# Replacements in a nanobody against ribosomal protein uL14c

The target was large ribosomal subunit protein uL14c from Oenothera glazioviana: MIQPQTRLNVADNSGARELMCIRIIGASNRRYAHIGDIIVAVIKEALPSTSLERSEVVRAVIVRTCKELKCDDGIIIRYDDNAAVVIDQEGNPKGTRVFGAIAHELRELSFTKIVSLAPEVL

The starting binder was a nanobody of 118 residues: QWQLVESGGGLVQAGGSLRLSCTASGFTTSRYDMGWYRQTAGNEREWVAFILNDGGSGYADSVKGRFTISRDNAKNTVYLQMNSLKPEDTAVYYCATILPSYYFPNSWGQGTPVTVSS

Here is the predicted structure of the unmutated complex.
């Protein structure tokens, strides 16, 4: 489950490698983030010589979670990690590529730009 | 010519209060996520607080309950109200947008120094 203090992999080429969740964005104090939720996170690891640095705060959207998901057709999907894509405040990805599989629910949640950069949508 | 200017720092005794200001020119702060950071000599800058474009805010554990971030859209200014100050809060304080810096020249200002004496 993804909650404040959870570490996440970065599934894009933005320069950030690892995030720590600080806050889940929403109308209430939610305890857990799900696929398609936007979080505020602090960068815990970043590639050298990129525009993103350790200790910077960013927005990110959850694209994979270890928690089981029950899809509309009854299929259960569980990913190998918790991962997020760094976004701006309008929901646009910072990077130009997304790594690994992401959930198809992101298309339904209007993250079409992120879906278009992904190699595989489940 | 987007600029952010921090002000309001100074010397204060432990237990005291200061209000820092971050005034923007060239853009409207209400459209952007904004943050306060601080840095001590020889250490990496650390985040302190953020305020989202919709008004939601968050704080580092070390300052929760003592610091409050707010925005005054009429003055195009973001504030950090710092209460119950401790010597550990001594640092240079910076404000910045949360957006990637390659689209916005110089997201870090000069900062405003805060010294908390015991």
């Amino acid at each position: 489950m993804i909650q404040p203090q959870t570490r996440l992999n970065v599934a894009d080429n933005s320069g950030a490698r690892e995030l720590m969740c600080i806050r889940i964005i929403g109308a209430s104090n939610r305890r857990y983030a799900h696929i398609g939720d936007i979080i505020v996170a602090v960068i815990k690891e970043a590639l050298p010589s990129t525009s993103l640095e350790r200790s910077e705060v960013v927005r990110a959207v959850i694209v994979r979670t270890c928690k089981e998901l029950k899809c509309d057709d009854g299929i259960i999907i569980r990913y190998d990690d918790n991962a997020a894509v760094v976004i701006d405040q309008e929901g646009n990805p910072k990077g130009t590529r997304v790594f690994g599989a992401i959930a198809h629910e992101l298309r339904e949640l209007s993250f079409t730009k992120i879906v278009s950069l992904a190699p595989e949508v489940l | 010519q987007w600029q952010l200017v921090e002000s309001g720092g100074g010397l204060v005794q432990a237990g005291g209060s200061l209000r820092l200001s971050c005034t923007a020119s060239g853009f409207t702060t209400s459209r952007y996520d904004m943050g306060w950071y601080r840095q001590t000599a020889g250490n990496e800058r650390e985040w302190v607080a953020f305020i989202l474009n919709d008004g939601g805010s968050g704080y580092a554990d070390s300052v929760k309950g003592r610091f409050t971030i707010s925005r005054d859209n009429a003055k195009n200014t973001v504030y950090l109200q710092m209460n119950s100050l401790k010597p550990e809060d001594t640092a240079v304080y910076y404000c910045a947008t949360i957006l990637p810096s390659y689209y916005f020249p110089n997201s870090w200002g000069q900062g405003t120094p805060v010294t908390v004496s015991s």

The site was a patch of target strands and adjoining loops, where hydrophobic I22, I25, V40, V42, V57 and V58 lay among the basic R23, R54 and R59. Binder W47, F50, L52 and I98 covered the hydrophobic part. Binder D33 formed a salt bridge with target R59, as did framework E44 with target R54, while CDR3 reached target loop residues D88, Q89 and K94.

Numbering is sequential along each chain and follows no antibody scheme. All structures and binding outcomes here were predicted by a model, not measured. Each round made a replacement in the incumbent, the best design up to that point.

## Round 1: D33L

Replacing D33 in CDR1 with leucine gave what was expected to be a weaker binder, and the starting design stayed. The aspartate had paired with target R59, and its backbone had hydrogen-bonded to target Q89. The variant could not be placed reliably, plausibly because leucine offers the arginine no countercharge.

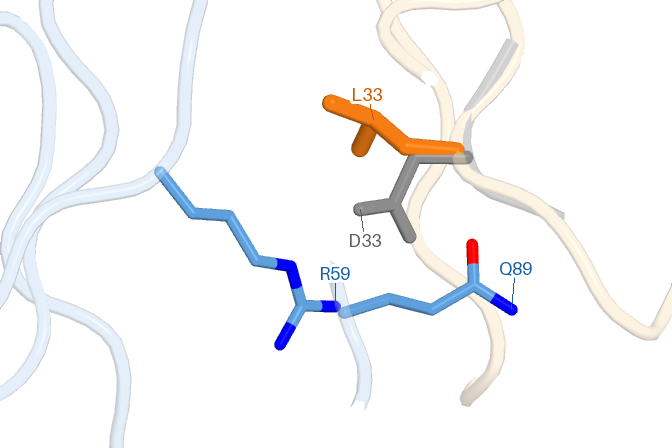
D33L laid onto the earlier design's pose, with the old side chain gray, the new one orange, and target R59 and Q89 blue. The close-ups each come from a single predicted structure, whose polar contacts are dashed; some don't hold up in repeat predictions, and the text doesn't count them.

## Round 2: G56D

With G56D in CDR2, the nanobody was expected to be a stronger binder, and this variant became the incumbent. Glycine had made no lasting contact, whereas aspartate formed a salt bridge with target R23, which the backbone of binder S57 already held. That charge pairing probably helped, though framework R45 also gained a salt bridge, and W108 a hydrogen bond, to target E53.

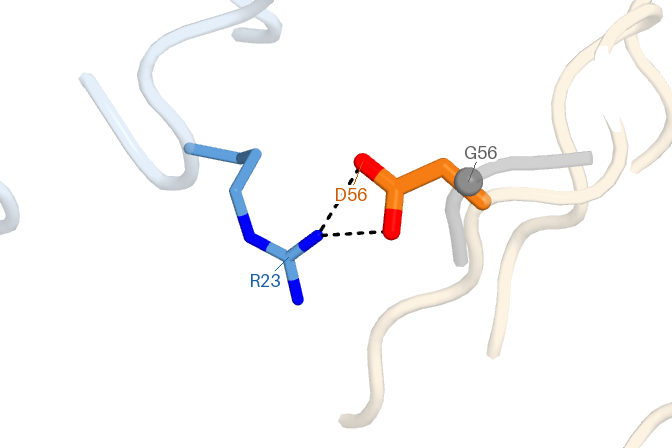
G56D shown with target R23.

## Round 3: L52F

A much weaker binder was expected from L52F in CDR2, so leucine was kept. It had rested against target I25 and V40, and with phenylalanine no dependable binding arrangement emerged. Both side chains are hydrophobic, which suggests that the larger, flat ring was a poor fit for this surface.

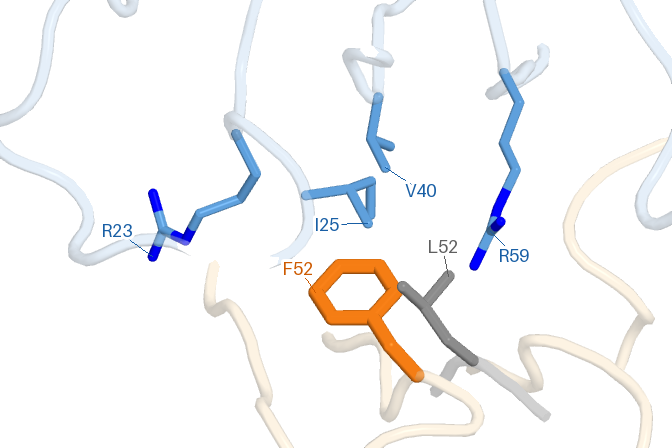
Binder replacement L52F with target R23, I25, V40 and R59.

## Round 4: G58N

The CDR2 replacement G58N was expected to make a weaker binder and was set aside. Glycine had only grazed target R23, and the variant's position on the target was uncertain. A side chain here may have crowded the arginine or strained a backbone suited to glycine.

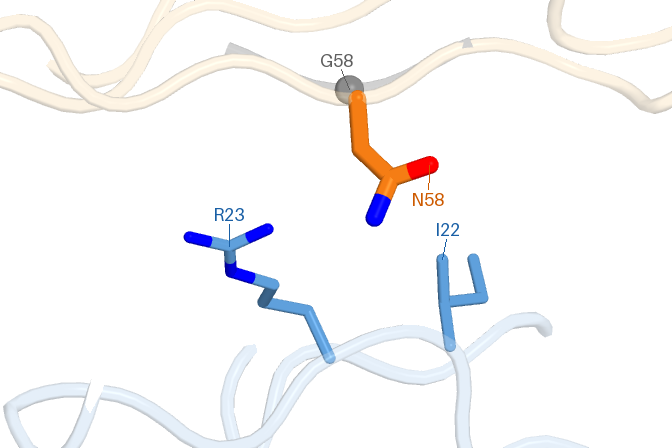
G58N beside target I22 and R23.

## Round 5: I98M

I98M in CDR3 yielded a design expected to be a stronger binder, and it was carried forward. Methionine lay against target V57 and V58, just as isoleucine had. Elsewhere, binder Y32 met target Q89 and binder F50 met target V57, while the backbone of binder R31 lost its hydrogen bond to Q89. The flexible, unbranched side chain may have let its neighbours settle more closely.

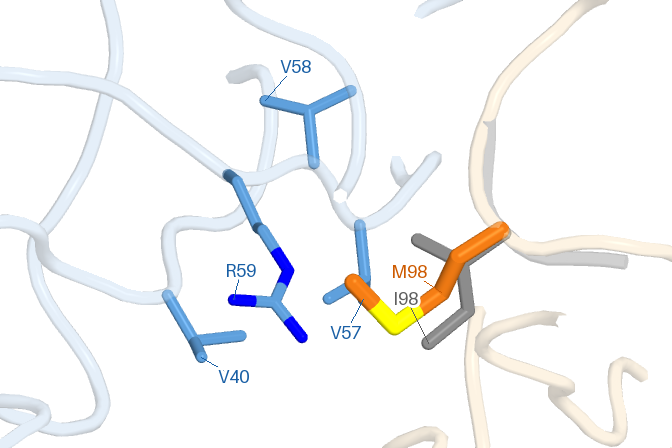
I98M with target V40, V57, V58 and R59.

## Round 6: Y102N

Predicted binding was about the same after Y102N in CDR3, and the incumbent stood. Although the tyrosine had touched target K94 in the starting design, it had no persistent partner by this stage, and asparagine found none either. The ring apparently contributed little in this background.

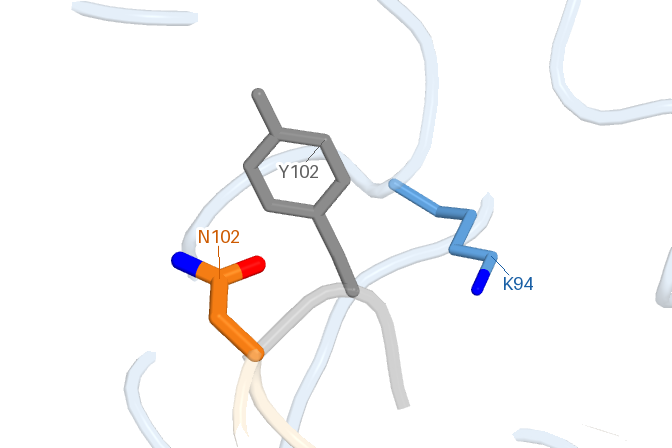
Y102N shown with target K94.

## Round 7: L52A

Trimming binder L52 to alanine left a design expected to be a far weaker binder, which was dropped. No convincing complex was modelled, and a methyl group probably could not reach target I25 and V40 as leucine had. Taken with L52F, this pointed to a position sensitive to both too much bulk and too little.

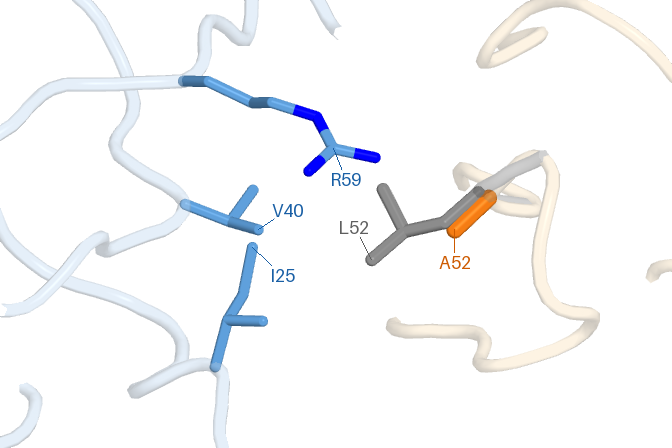
Binder replacement L52A laid onto the earlier design's pose, with target I25, V40 and R59.

## Round 8: D33E

The D33E variant in CDR1 was expected to be a much weaker binder, so aspartate remained. Glutamate preserved the charge that had paired with target R59, yet the nanobody found no clear placement. Charge alone therefore seemed insufficient, perhaps because the extra methylene carried the carboxylate out of position.

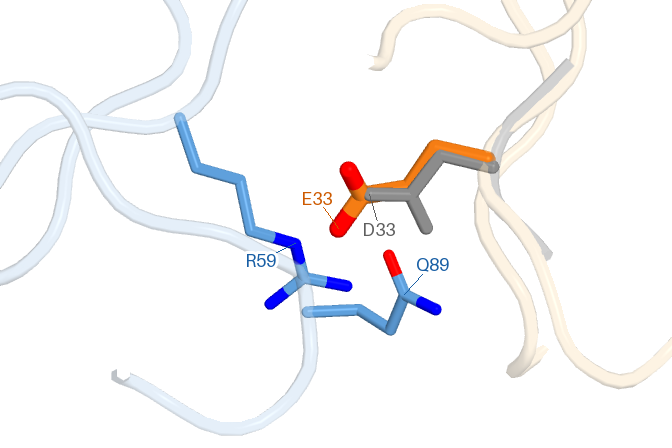
D33E superposed on the earlier design's pose, with target R59 and Q89.

## Round 9: N53D

N53D in CDR2 left expected binding essentially unchanged and was not adopted. The asparagine's hydrogen bond to target R59 became a salt bridge. Hydrogen bonds also appeared from the binder's R31 backbone, S101 and Y103 to target Q89, S51 and D88, respectively. With binder D33 already paired to R59, another acid may have added little, and new polar contacts must repay the cost of shedding water.

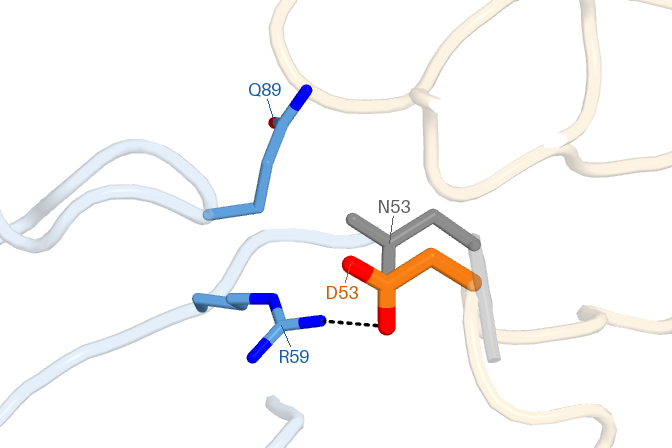
N53D with target R59 and Q89.

## Round 10: L99V

Neither a stronger nor a weaker binder was expected from L99V in CDR3, and leucine stayed. In the incumbent it leaned on target I87 and D88. Valine kept those contacts and added target V58, while binder F50 lost touch with target V57. A smaller hydrophobic side chain seemed to serve about equally well.

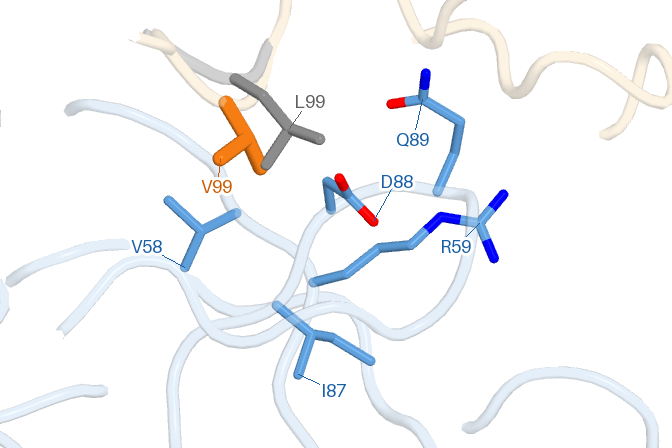
L99V among target V58, R59, I87, D88 and Q89.

## Round 11: G58N

G58N, now made in the incumbent carrying M98, was expected to give a far weaker binder and was discarded. Asparagine pressed against target R23, which glycine had merely brushed, but the backbone of binder S57 lost its hydrogen bond to that arginine. At target Q89, contact from binder Y32 gave way to a hydrogen bond from the binder's R31 backbone. Both rounds with G58N were consistent with a side chain disturbing the fit of CDR2 around R23.

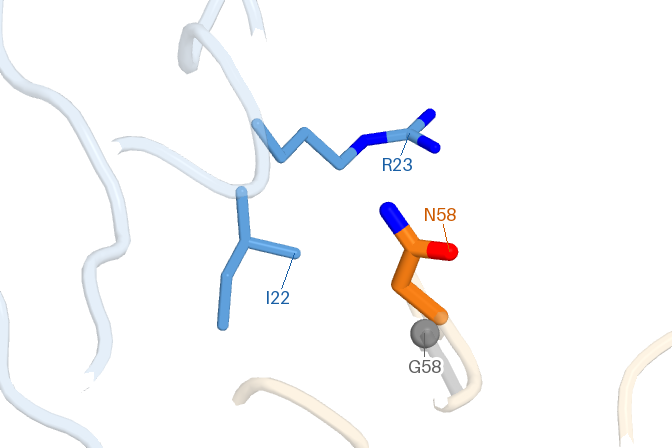
G58N shown with target I22 and R23.

## Round 12: D33Y

Tyrosine in place of binder D33 was expected to make a much weaker binder, leaving the incumbent as it was. The variant had no trustworthy docked position. A bulky neutral ring cannot reproduce the salt bridge to target R59, and it may also have been hard to accommodate.

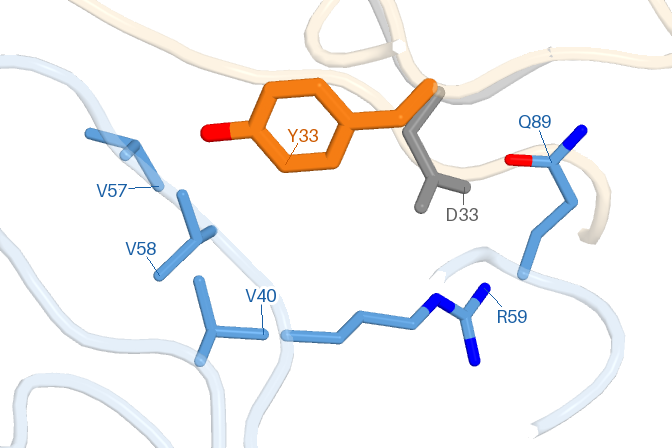
D33Y laid onto the earlier design's pose, with target V40, V57, V58, R59 and Q89.

## Round 13: D33N

For D33N in CDR1, the expectation was a far weaker binder, and aspartate was retained. Asparagine has nearly the same shape but lacks the charge for a salt bridge with target R59, and the modelled complex was again uncertain. Together with leucine, glutamate and tyrosine, it suggested that this position needed both a negative charge and a short reach.

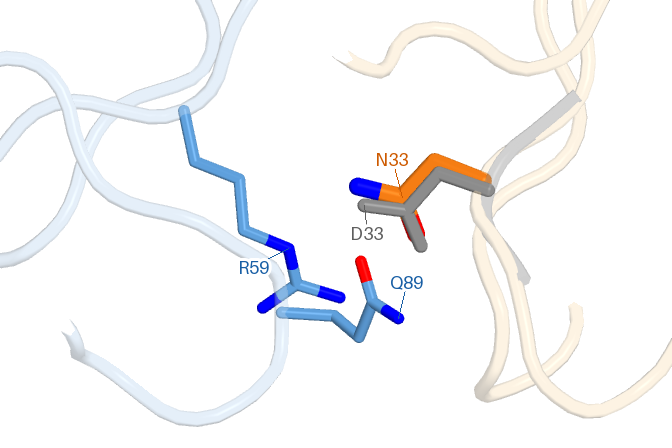
D33N superposed on the earlier design's pose, with target R59 and Q89.

## Round 14: P100H

P100H in CDR3 was expected to produce a stronger binder and took over as the incumbent. Proline had sat against target S51 and L52, whereas histidine made no consistent contact. Instead, binder S101 settled against target S51 and hydrogen-bonded to its backbone, and binder Y102 reached target L52, although binder F50 lost target V57. The benefit was probably indirect, with the loop rearranging once proline's backbone restraint was lifted.

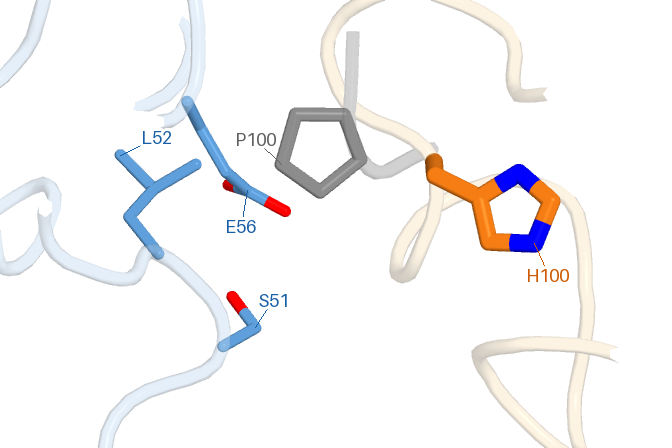
P100H with target S51, L52 and E56.

## Round 15: L99G

Changing L99 in CDR3 to glycine was expected to leave a weaker binder, so leucine was kept. Its side chain now lay against target D88 and K94. Glycine hydrogen-bonded through its backbone to target K94 and to the backbone of target V57. Binder S101 also gained a hydrogen bond to target E56, and binder Y102 to the K94 backbone. These apparently did not offset the lost packing or added flexibility, costs that valine would largely have avoided.

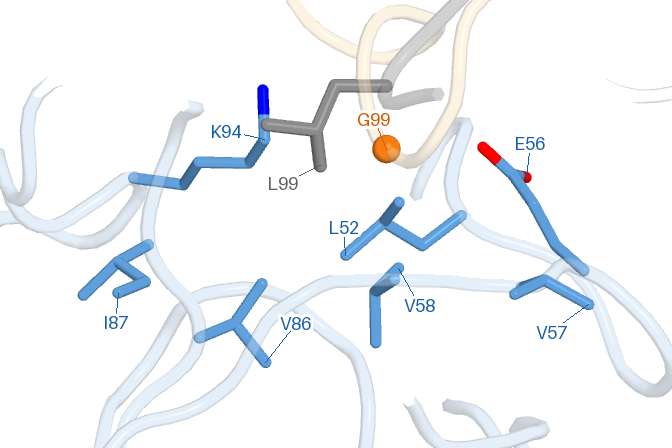
L99G with target L52, E56, V57, V58, V86, I87 and K94.

## Round 16: Y102R

The Y102R variant in CDR3 was expected to bind about as well as the incumbent, which stayed. Tyrosine had rested on target L52 and K94, while arginine formed a salt bridge with target D88 and a hydrogen bond to the backbone of target P93. Binder F50 regained target V57, and binder Y103 hydrogen-bonded to target Q89. Exchanging ring packing for polar contacts looked like an even trade.

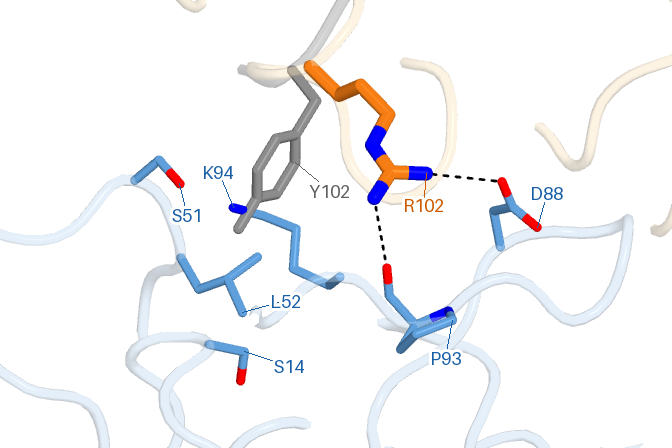
Y102R with target S14, S51, L52, D88, P93 and K94.

## The design with G56D, I98M and P100H

The best design overall carried G56D, I98M and P100H. It was expected to be a far stronger binder than the start, and its interface was modelled with confidence.

Its sequence was: QWQLVESGGGLVQAGGSLRLSCTASGFTTSRYDMGWYRQTAGNEREWVAFILNDGDSGYADSVKGRFTISRDNAKNTVYLQMNSLKPEDTAVYYCATMLHSYYFPNSWGQGTPVTVSS

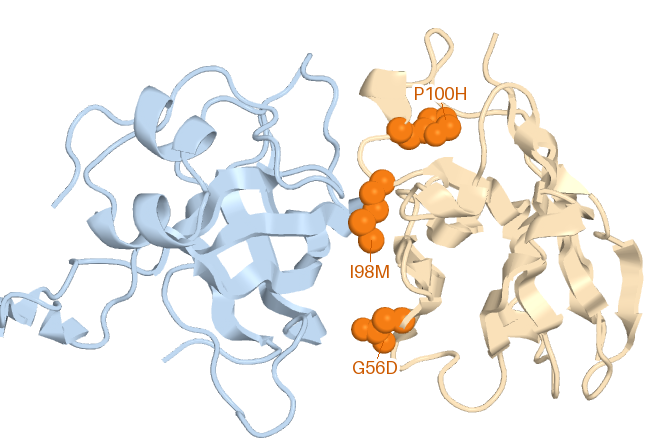
The whole final complex, with the target pale blue, the binder pale orange, and side chains that differ from the start as orange spheres.

## What this target wants from a binder

The predictions favored a closely fitted hydrophobic centre with acidic partners for the target's arginines. In the binder, that meant aspartate at 33 for target R59, aspartate at 56 for target R23, leucine at 52 over target I25 and V40, and methionine at 98 over target V57 and V58. Binder Y37, E44, R45, W47 and F50 also contacted the target in both the starting and final designs, but were never varied.

CDR3 was more tolerant. Leucine or valine served at 99, histidine was preferred to proline at 100, and neither asparagine nor arginine at 102 appreciably changed predicted binding.

The predictions argued against lengthening or neutralizing binder D33, enlarging or shrinking binder L52, putting asparagine in place of G58, and removing the side chain at 99. Extra hydrogen bonds and salt bridges did not reliably help, so the favored designs were those that preserved the central packing and placed short acidic side chains beside target R23 and R59.